Biochemist: The target is dihydrofolate reductase from Entomoplasmatales, with this sequence: MIKLVWAQSMNGVIAKDNNLPWNIKEEMQHFVKTTINHDVLMGRKTWDSLYQKPLKHRKNIVLSHQKNLQLPEGVLLISDLNNFIKPYQNSSKELIVIGGREVFDLVLPYADELIVSYIKDNYVGDIYAPNINSDEWHSTSVEPHLLFDVVTYVRNS

The starting minibinder is: MLEEVKEQIVKEAEEIFKELGAKDEDKDFDFKKSGENSDNVENFSASKAFESEDGENYIFFAFVLNEEGDLELSVMDADTGEIVKEKFIKAN

Computed backbone of the complex, before any changes:
Amino acid sequence: MIKLVWAQSMNGVIAKDNNLPWNIKEEMQHFVKTTINHDVLMGRKTWDSLYQKPLKHRKNIVLSHQKNLQLPEGVLLISDLNNFIKPYQNSSKELIVIGGREVFDLVLPYADELIVSYIKDNYVGDIYAPNINSDEWHSTSVEPHLLFDVVTYVRNS
Amino acid sequence: MLEEVKEQIVKEAEEIFKELGAKDEDKDFDFKKSGENSDNVENFSASKAFESEDGENYIFFAFVLNEEGDLELSVMDADTGEIVKEKFIKAN
Repeated sequence: MIKLVWAQSMNGVIAKDNNLPWNIKEEMQHFVKTTINHDVLMGRKTWDSLYQKPLKHRKNIVLSHQKNLQLPEGVLLISDLNNFIKPYQNSSKELIVIGGREVFDLVLPYADELIVSYIKDNYVGDIYAPNINSDEWHSTSVEPHLLFDVVTYVRNS
Repeated sequence: MLEEVKEQIVKEAEEIFKELGAKDEDKDFDFKKSGENSDNVENFSASKAFESEDGENYIFFAFVLNEEGDLELSVMDADTGEIVKEKFIKAN
């Protein structure tokens, strides 16, 4: 079971200067609750941007080709995505992918579910969310909040 | 007025950090404006992740509620998502 989790503005922004453009505590609460007790995959830039490293109560997995990348004990460095994700395909074992854009693009063909927070405003940014193709994905739920909505998508057939 | 709001946020945050036993950390406050075209203080926010001497991980949030500069301050347990402190400050 492979899930992609991200937050984006109404105009599709997910980052500015390797950071979130917003401070929304309820969206951070949603992120923690969605990811806690799961295996979490991210790229190196996303790892560098984390408010806390490693994310506690989660198995942190960093995708990078940097051979000399130094990571804390218990954080898994991988460079071969396709072999790494095989145990999660057609399995009850869950992998949650939290970014960035390049990692989303690489994993999206294998994803079963997208969990997207839509922040109720436009923001200036330099990194954008992947497109969700309505021919491939449909929404199954919307969880409303004051400053954002969480939309869950599943793959068509 | 914006600099005054930032100074008040830092002052209030430092009191909260003392109450929660915050370690001496090098992290800066992360100040942001909500929305693309907002220059008003009422769209201003701040956050800072910190660790207590007991090893608890927290995220401090400050949100400016109105043009007067009234503040909502919160501390979230970074590991559970629970709010452990909330404080409302009226502008001077």

Structural biologist: All the structures and binding outcomes here are computed rather than measured.

Biochemist: What do K32P and E36D do?

Structural biologist: The calculation strongly disfavors them. In the binder's first strand, Lys32 hydrogen-bonds to the backbone of target Leu20 and Trp22 and lies against Pro21, while binder loop residue Glu36 touches target Val124. The variant has no reliable placement. Proline cannot donate those bonds and suits strands poorly, though the shorter Asp36 may contribute too.

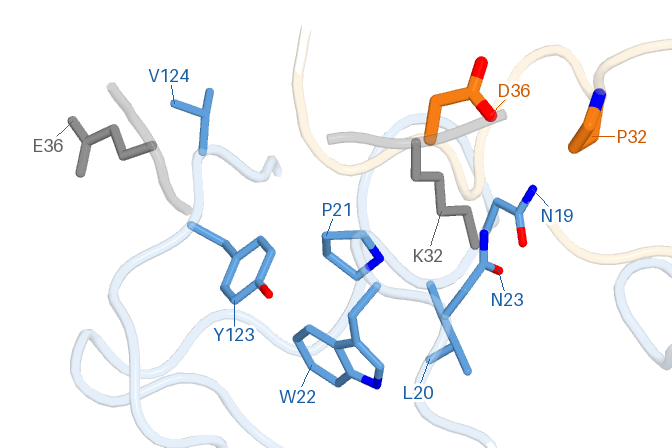
K32P and E36D laid onto the parent's pose near target Leu20 to Asn23 and Val124, with old side chains gray, new ones orange and target residues blue. In every panel, a dashed line is a polar contact in that particular model; the text goes by what most predictions agree on, which may be fewer bonds.

Biochemist: What about M76I with T80V?

Structural biologist: This design is expected to be a stronger binder and becomes the parent. Ile76, in the binder's fourth strand, rests on target Met28 and Gln29 as methionine does. In the following loop, Val80 settles against target Ile36, which threonine only grazes. Exchanging a hydroxyl for a methyl plausibly suits that nonpolar neighbor, although the replacements aren't separated. Binder Phe61 also gains contact with target Asn23.

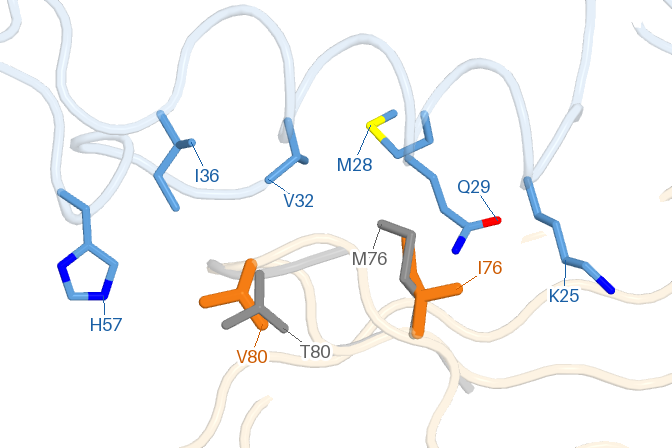
M76I and T80V beside target Met28, Gln29 and Ile36.

Biochemist: And K32Q with N57R?

Structural biologist: They are predicted to be very harmful, leaving the docking uncertain. Glutamine is shorter than the binder's Lys32 and uncharged, so it may hold the target's backbone carbonyls less well. Arginine also puts a long, charged side chain in the third strand, where binder Asn57 meets target Gln52.

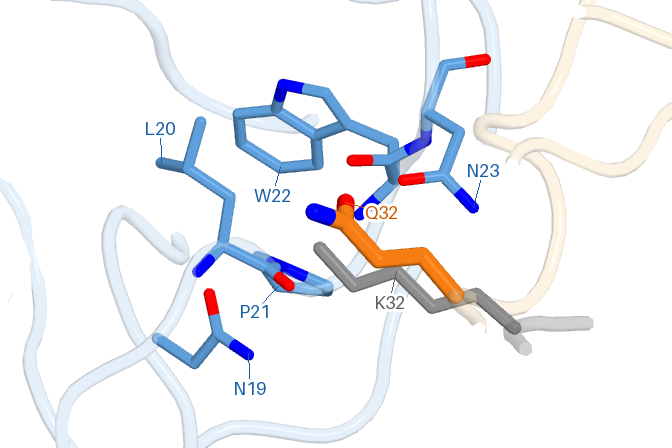
K32Q overlaid on the parent's pose at target Asn19 to Asn23.

Biochemist: How do K27I and D79W fare?

Structural biologist: A much weaker binder is expected, with no dependable pose. Both are binder loop positions. Lys27 only brushes target Tyr51, but Asp79 hydrogen-bonds to target Gln52 and lies against Lys56. A bulky tryptophan probably fits that polar patch less well than a small acid.

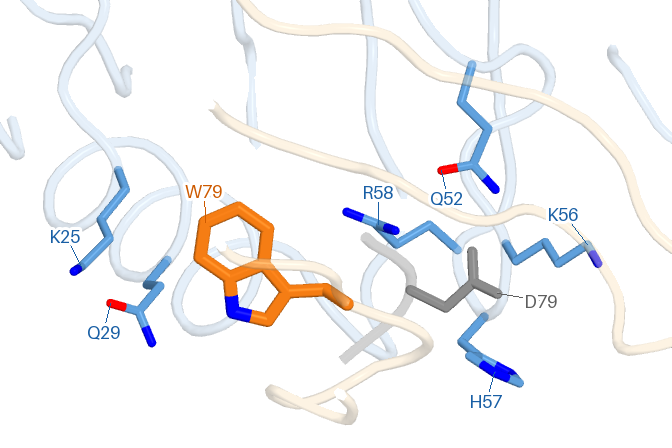
D79W superimposed on the parent's pose near target Gln52 and Lys56.

Biochemist: Suppose K32Q is paired with S47I?

Structural biologist: That is heavily disfavored, and the model cannot settle on a complex. Besides losing the lysine's amine, the binder loses the hydroxyl of Ser47, which bonds from the second strand to target Asn23. Both replacements remove partners for the same target loop, so either could be responsible.

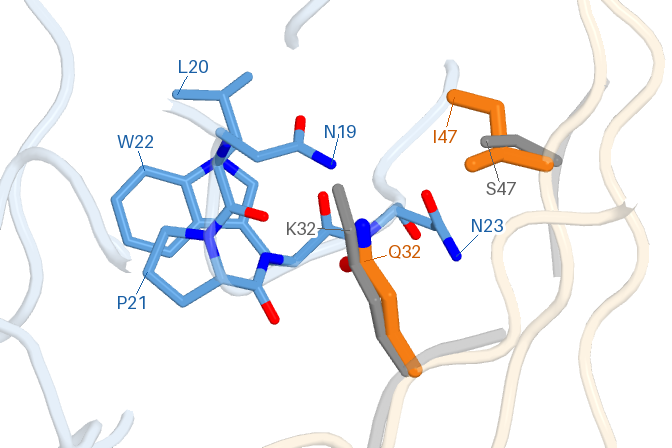
K32Q and S47I placed on the parent's pose beside target Leu20 to Asn23.

Biochemist: What happens with K27E and N57P?

Structural biologist: The prediction is for much weaker binding, with no trustworthy arrangement. Glutamate reverses the binder's charge at the edge of the interface, near target Tyr51. Proline replaces the asparagine touching target Gln52 and, lacking a backbone NH, may disturb the binder's third strand.

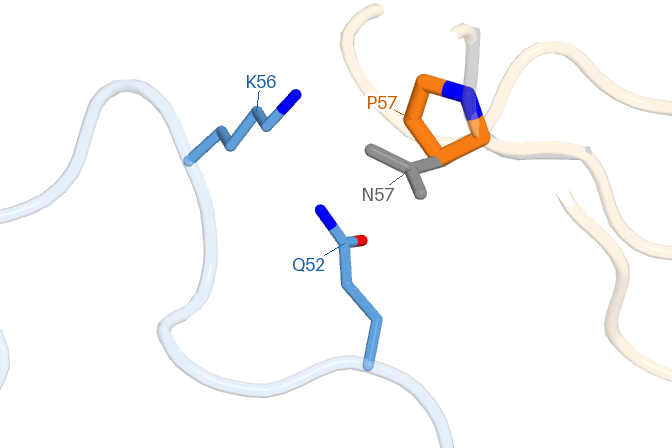
N57P set on the parent's pose near target Gln52 and Lys56.

Biochemist: And S47G with V80Q?

Structural biologist: The pair is predicted to do considerable harm, and its placement is unresolved. Glycine removes the binder hydroxyl that bonds to target Asn23, while glutamine puts a polar amide where valine meets target Ile36. Each plausibly gives up a good chemical match.

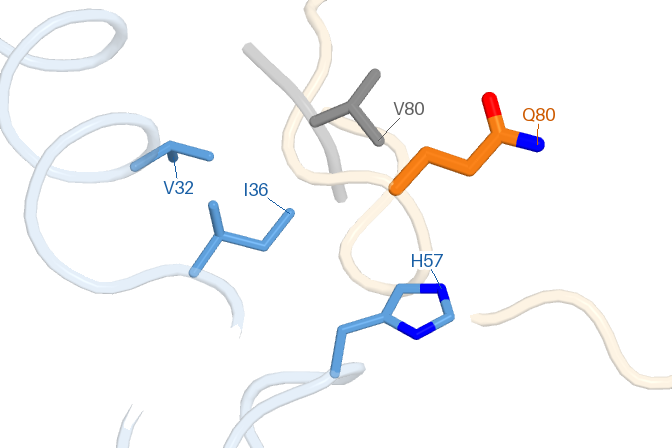
V80Q beside target Val32, Ile36 and His57.

Biochemist: What comes of D30Q and F61D?

Structural biologist: The calculation strongly disfavors them and finds no convincing pose. In the parent's first strand, Asp30 hydrogen-bonds to target Asn19 and, through its backbone, to Asn23. Phe61, in the third strand, covers target Asn23, Lys25 and Met28. Aspartate offers little of the ring's nonpolar surface and could be costly to bury, while Gln30 may alter the bond to Asn19.

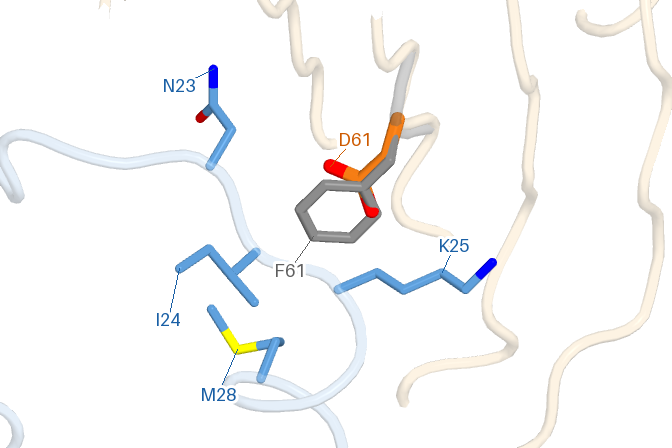
F61D laid onto the parent's pose among target Asn23, Lys25 and Met28.

Biochemist: How about N43H with N57S?

Structural biologist: This is expected to be a far weaker binder. Binder loop position 43 makes no lasting target contact with either residue, and Ser57 loses asparagine's contact with target Gln52. Yet binder Glu36 gains a backbone bond to target Asn122, and binder Asp79 a salt bridge to target Lys56. The contacts don't explain so large a decline.

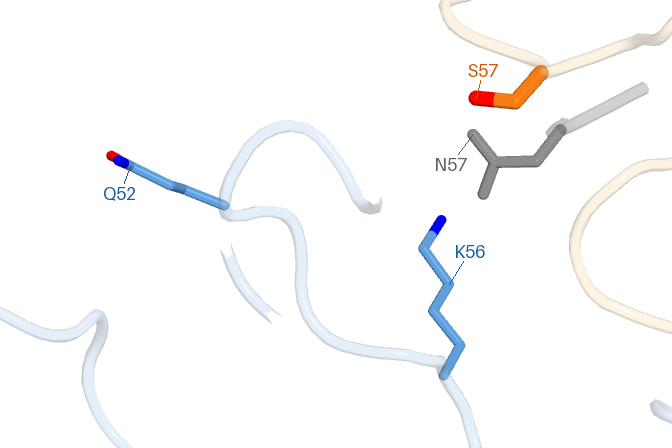
N57S near target Gln52 and Lys56.

Biochemist: What do A49V and A78V give?

Structural biologist: They are predicted to be very harmful, with the binding geometry left in doubt. Binder Ala49, in the second strand, and Ala78, in a loop, both skim target Tyr51, and Ala78 is also close to Val32, Gln52 and Arg58. Branched valines may crowd these spots or disturb the binder's own packing.

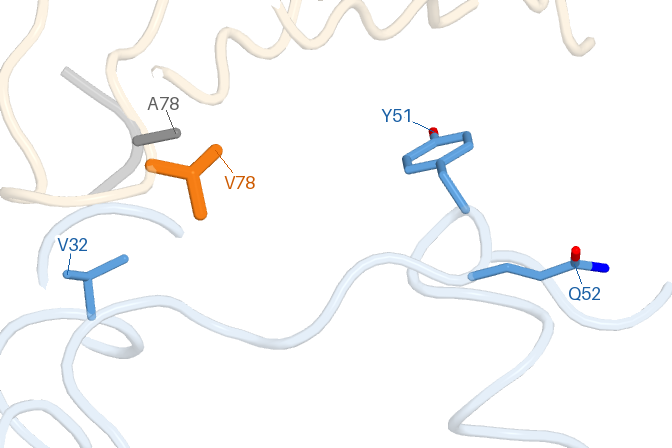
A78V beside target Val32, Tyr51 and Gln52.

Biochemist: And F61L with D79S?

Structural biologist: These are sharply disfavored, and no clear docking emerges. Leucine keeps binder position 61 nonpolar but lacks the flat ring lying over target Lys25 and Met28. Serine removes the binder's negative charge near target Lys56 and may not reach Gln52. I can't divide the loss between them.

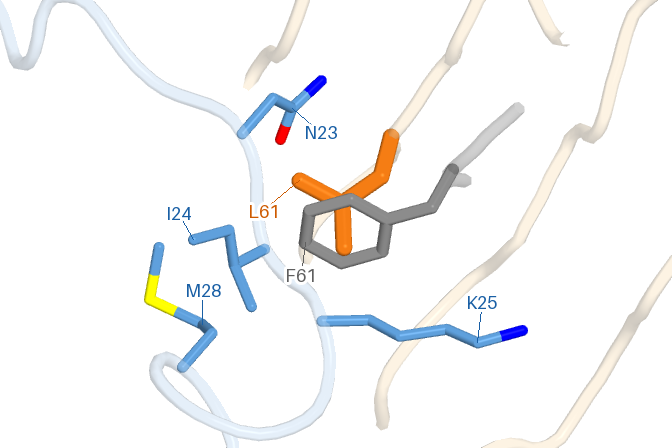
F61L among target Asn23, Lys25 and Met28.

Biochemist: What is the effect of S34P and A46G?

Structural biologist: They are predicted to be harmless, with no real gain, so the parent stays. Binder loop position 34 only grazes target Asp121 and Tyr123 before and after, as second-strand position 46 does target Asn23. Such marginal contact may explain the tolerance. Binder Lys32 does lose its bond to target Trp22, at no evident cost.

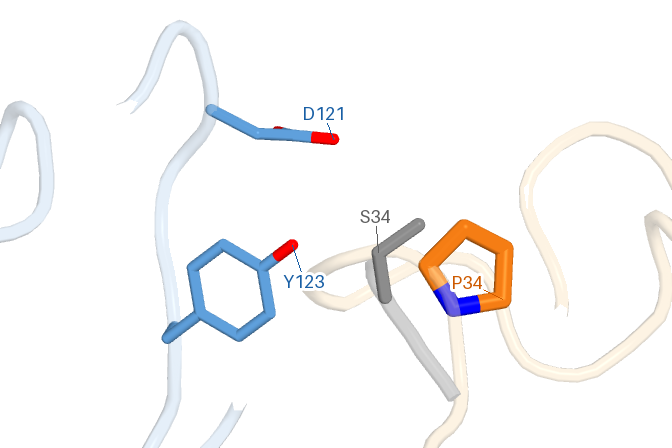
S34P near target Asp121 and Tyr123.

Biochemist: What about A46K with S47N?

Structural biologist: A far weaker binder is expected, without a credible pose. Both enlarge binder side chains near target Asn23. Asparagine can form hydrogen bonds, but perhaps not with the geometry of Ser47, and the long lysine may not fit where alanine and glycine do.

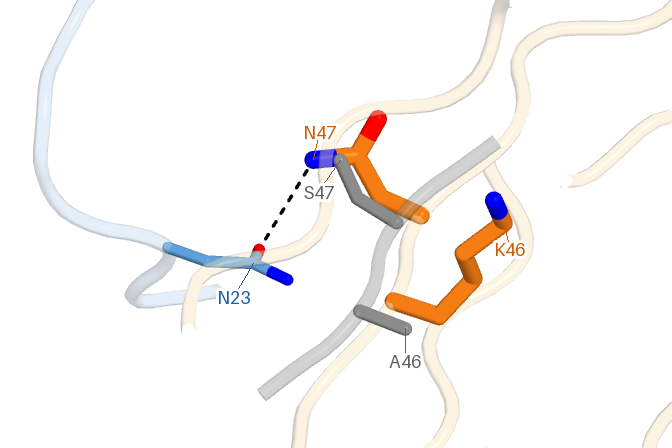
S47N and A46K beside target Asn23.

Biochemist: And F61L together with S74K?

Structural biologist: The calculation goes strongly against them, and the complex is poorly defined. Binder Ser74, in the fourth strand, hydrogen-bonds to target Lys25. Lysine there would bring two positive charges together, while Leu61 removes the ring on that same target side chain. Both plausibly spoil its surroundings.

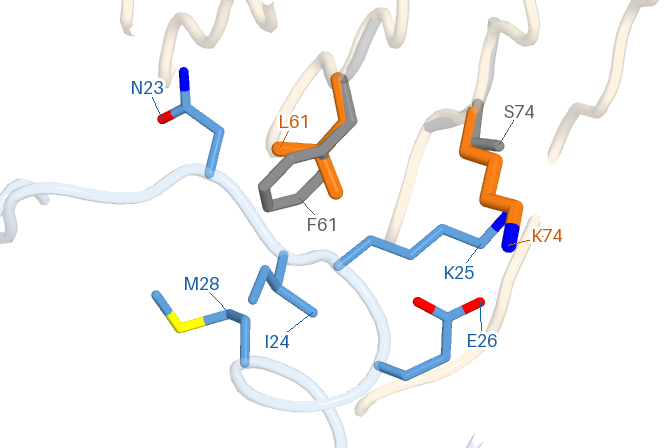
F61L and S74K overlaid on the parent's pose around target Lys25 and Met28.

Biochemist: How do S45Q and N57I turn out?

Structural biologist: They are predicted to be highly harmful, and the binder has no assured position. Ser45, in its second strand, is another hydrogen-bond partner of target Asn23, and glutamine may be too long for that role. Isoleucine also puts a nonpolar side chain against the polar target Gln52.

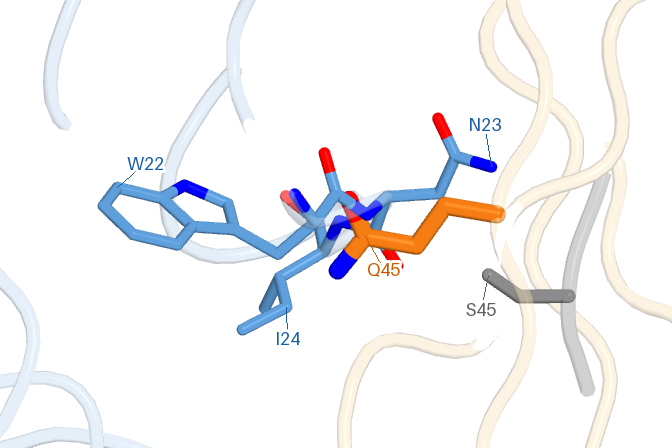
S45Q superimposed on the parent's pose beside target Trp22, Asn23 and Ile24.

Biochemist: What do S34T and I76M do?

Structural biologist: They are favored by the calculation, and this design becomes the parent. Binder Thr34 still only brushes target Asp121 and Tyr123, and the restored Met76 still rests on target Met28 and Gln29. The changes lie elsewhere. Binder Gly35 gains a backbone hydrogen bond to target Tyr123, and binder Glu36 bonds backbone to backbone with target Asn122 and touches Val124. Binder Phe61, meanwhile, loses contact with target Asn23 and Met28. Threonine may help position its loop, but methionine could share the credit.

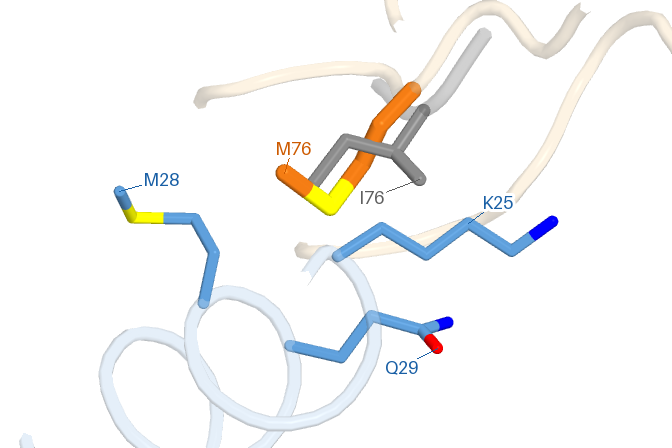
I76M beside target Lys25, Met28 and Gln29.

Biochemist: And G35Q with E36L?

Structural biologist: This design is expected to be a weaker binder. In the binder's loop, Gln35 touches target Asp121 but loses glycine's bond to Tyr123. Leu36 gives up target Asn122 and Val124 and barely reaches Leu146 and Leu147. Binder Phe63 also comes away from target Asn23 and Lys25, though binder Ile83 gains contact with Lys25. The loop's backbone bonds may depend on glycine's flexibility, on the glutamate, or on both.

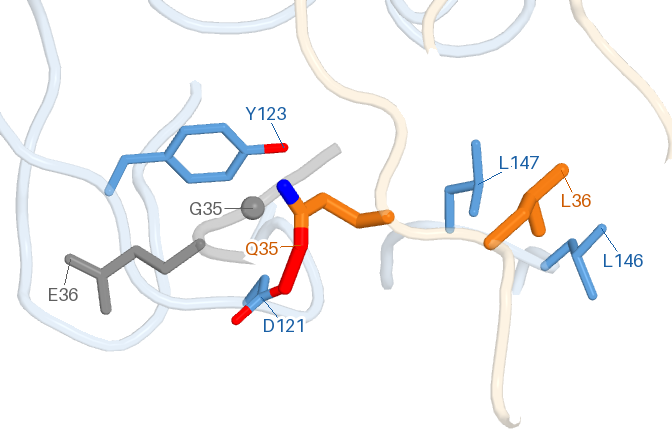
E36L and G35Q near target Asp121, Tyr123, Leu146 and Leu147, with the parent laid onto the new pose.

Biochemist: What about K33I with N57P?

Structural biologist: They are strongly disfavored, with no reliable complex. Binder Lys33, in the first strand, hardly touches target Pro21 and Tyr123, and in this parent Asn57 only grazes target Lys56. Lost contacts explain little, so I suspect an effect on the binder's own sheet, perhaps from the proline.

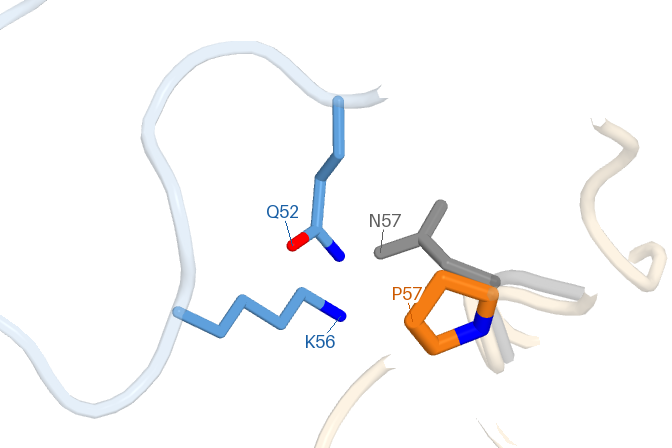
N57P near target Gln52 and Lys56.

Biochemist: Which design is best overall?

Structural biologist: The parent produced by S34T and I76M. It differs from the start only by S34T and T80V, has a confidently modelled interface, and is predicted to bind much more strongly: MLEEVKEQIVKEAEEIFKELGAKDEDKDFDFKKTGENSDNVENFSASKAFESEDGENYIFFAFVLNEEGDLELSVMDADVGEIVKEKFIKAN

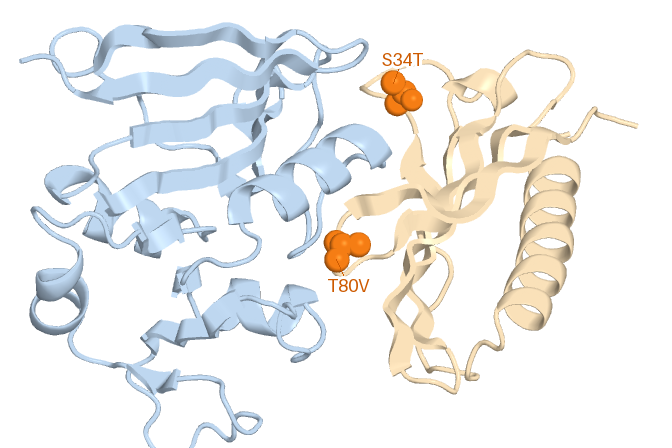
The final complex, with the target pale blue, the binder pale orange and the side chains that differ from the start as orange spheres.

Biochemist: So what does this target want from a binder?

Structural biologist: The predictions favor polar partners for the target loop from Asn19 to Asn23: binder Asp30, a long, positive Lys32 reaching the backbone, and small hydroxyls at Ser45 and Ser47. On the adjoining helix, they favor surrounding target Lys25 with the binder's aromatic Phe61 and Phe63, hydrogen-bonding Ser74, and acidic Glu72 and Glu86. Target Met28 and Gln29 take nonpolar contacts from binder Ile59, Ile83 and methionine or isoleucine at 76, with a backbone bond from Gly81 to Gln29.

At the edges, the favored binder has Val80 against target Ile36, Asp79 by target Lys56, Glu51 paired with target Lys53, and a Thr34, Gly35, Glu36 loop whose backbone bonds to target Asn122 and Tyr123. Asn57 seems worth keeping despite its light contact, since every design replacing it is disfavored.

The predictions argue against replacing the binder's Lys32, Phe61 or the serines facing target Asn23, putting proline in its strands, enlarging Ala49 and Ala78, or bringing positive charge near target Lys25. Because the replacements come in pairs, each single-position preference remains an inference.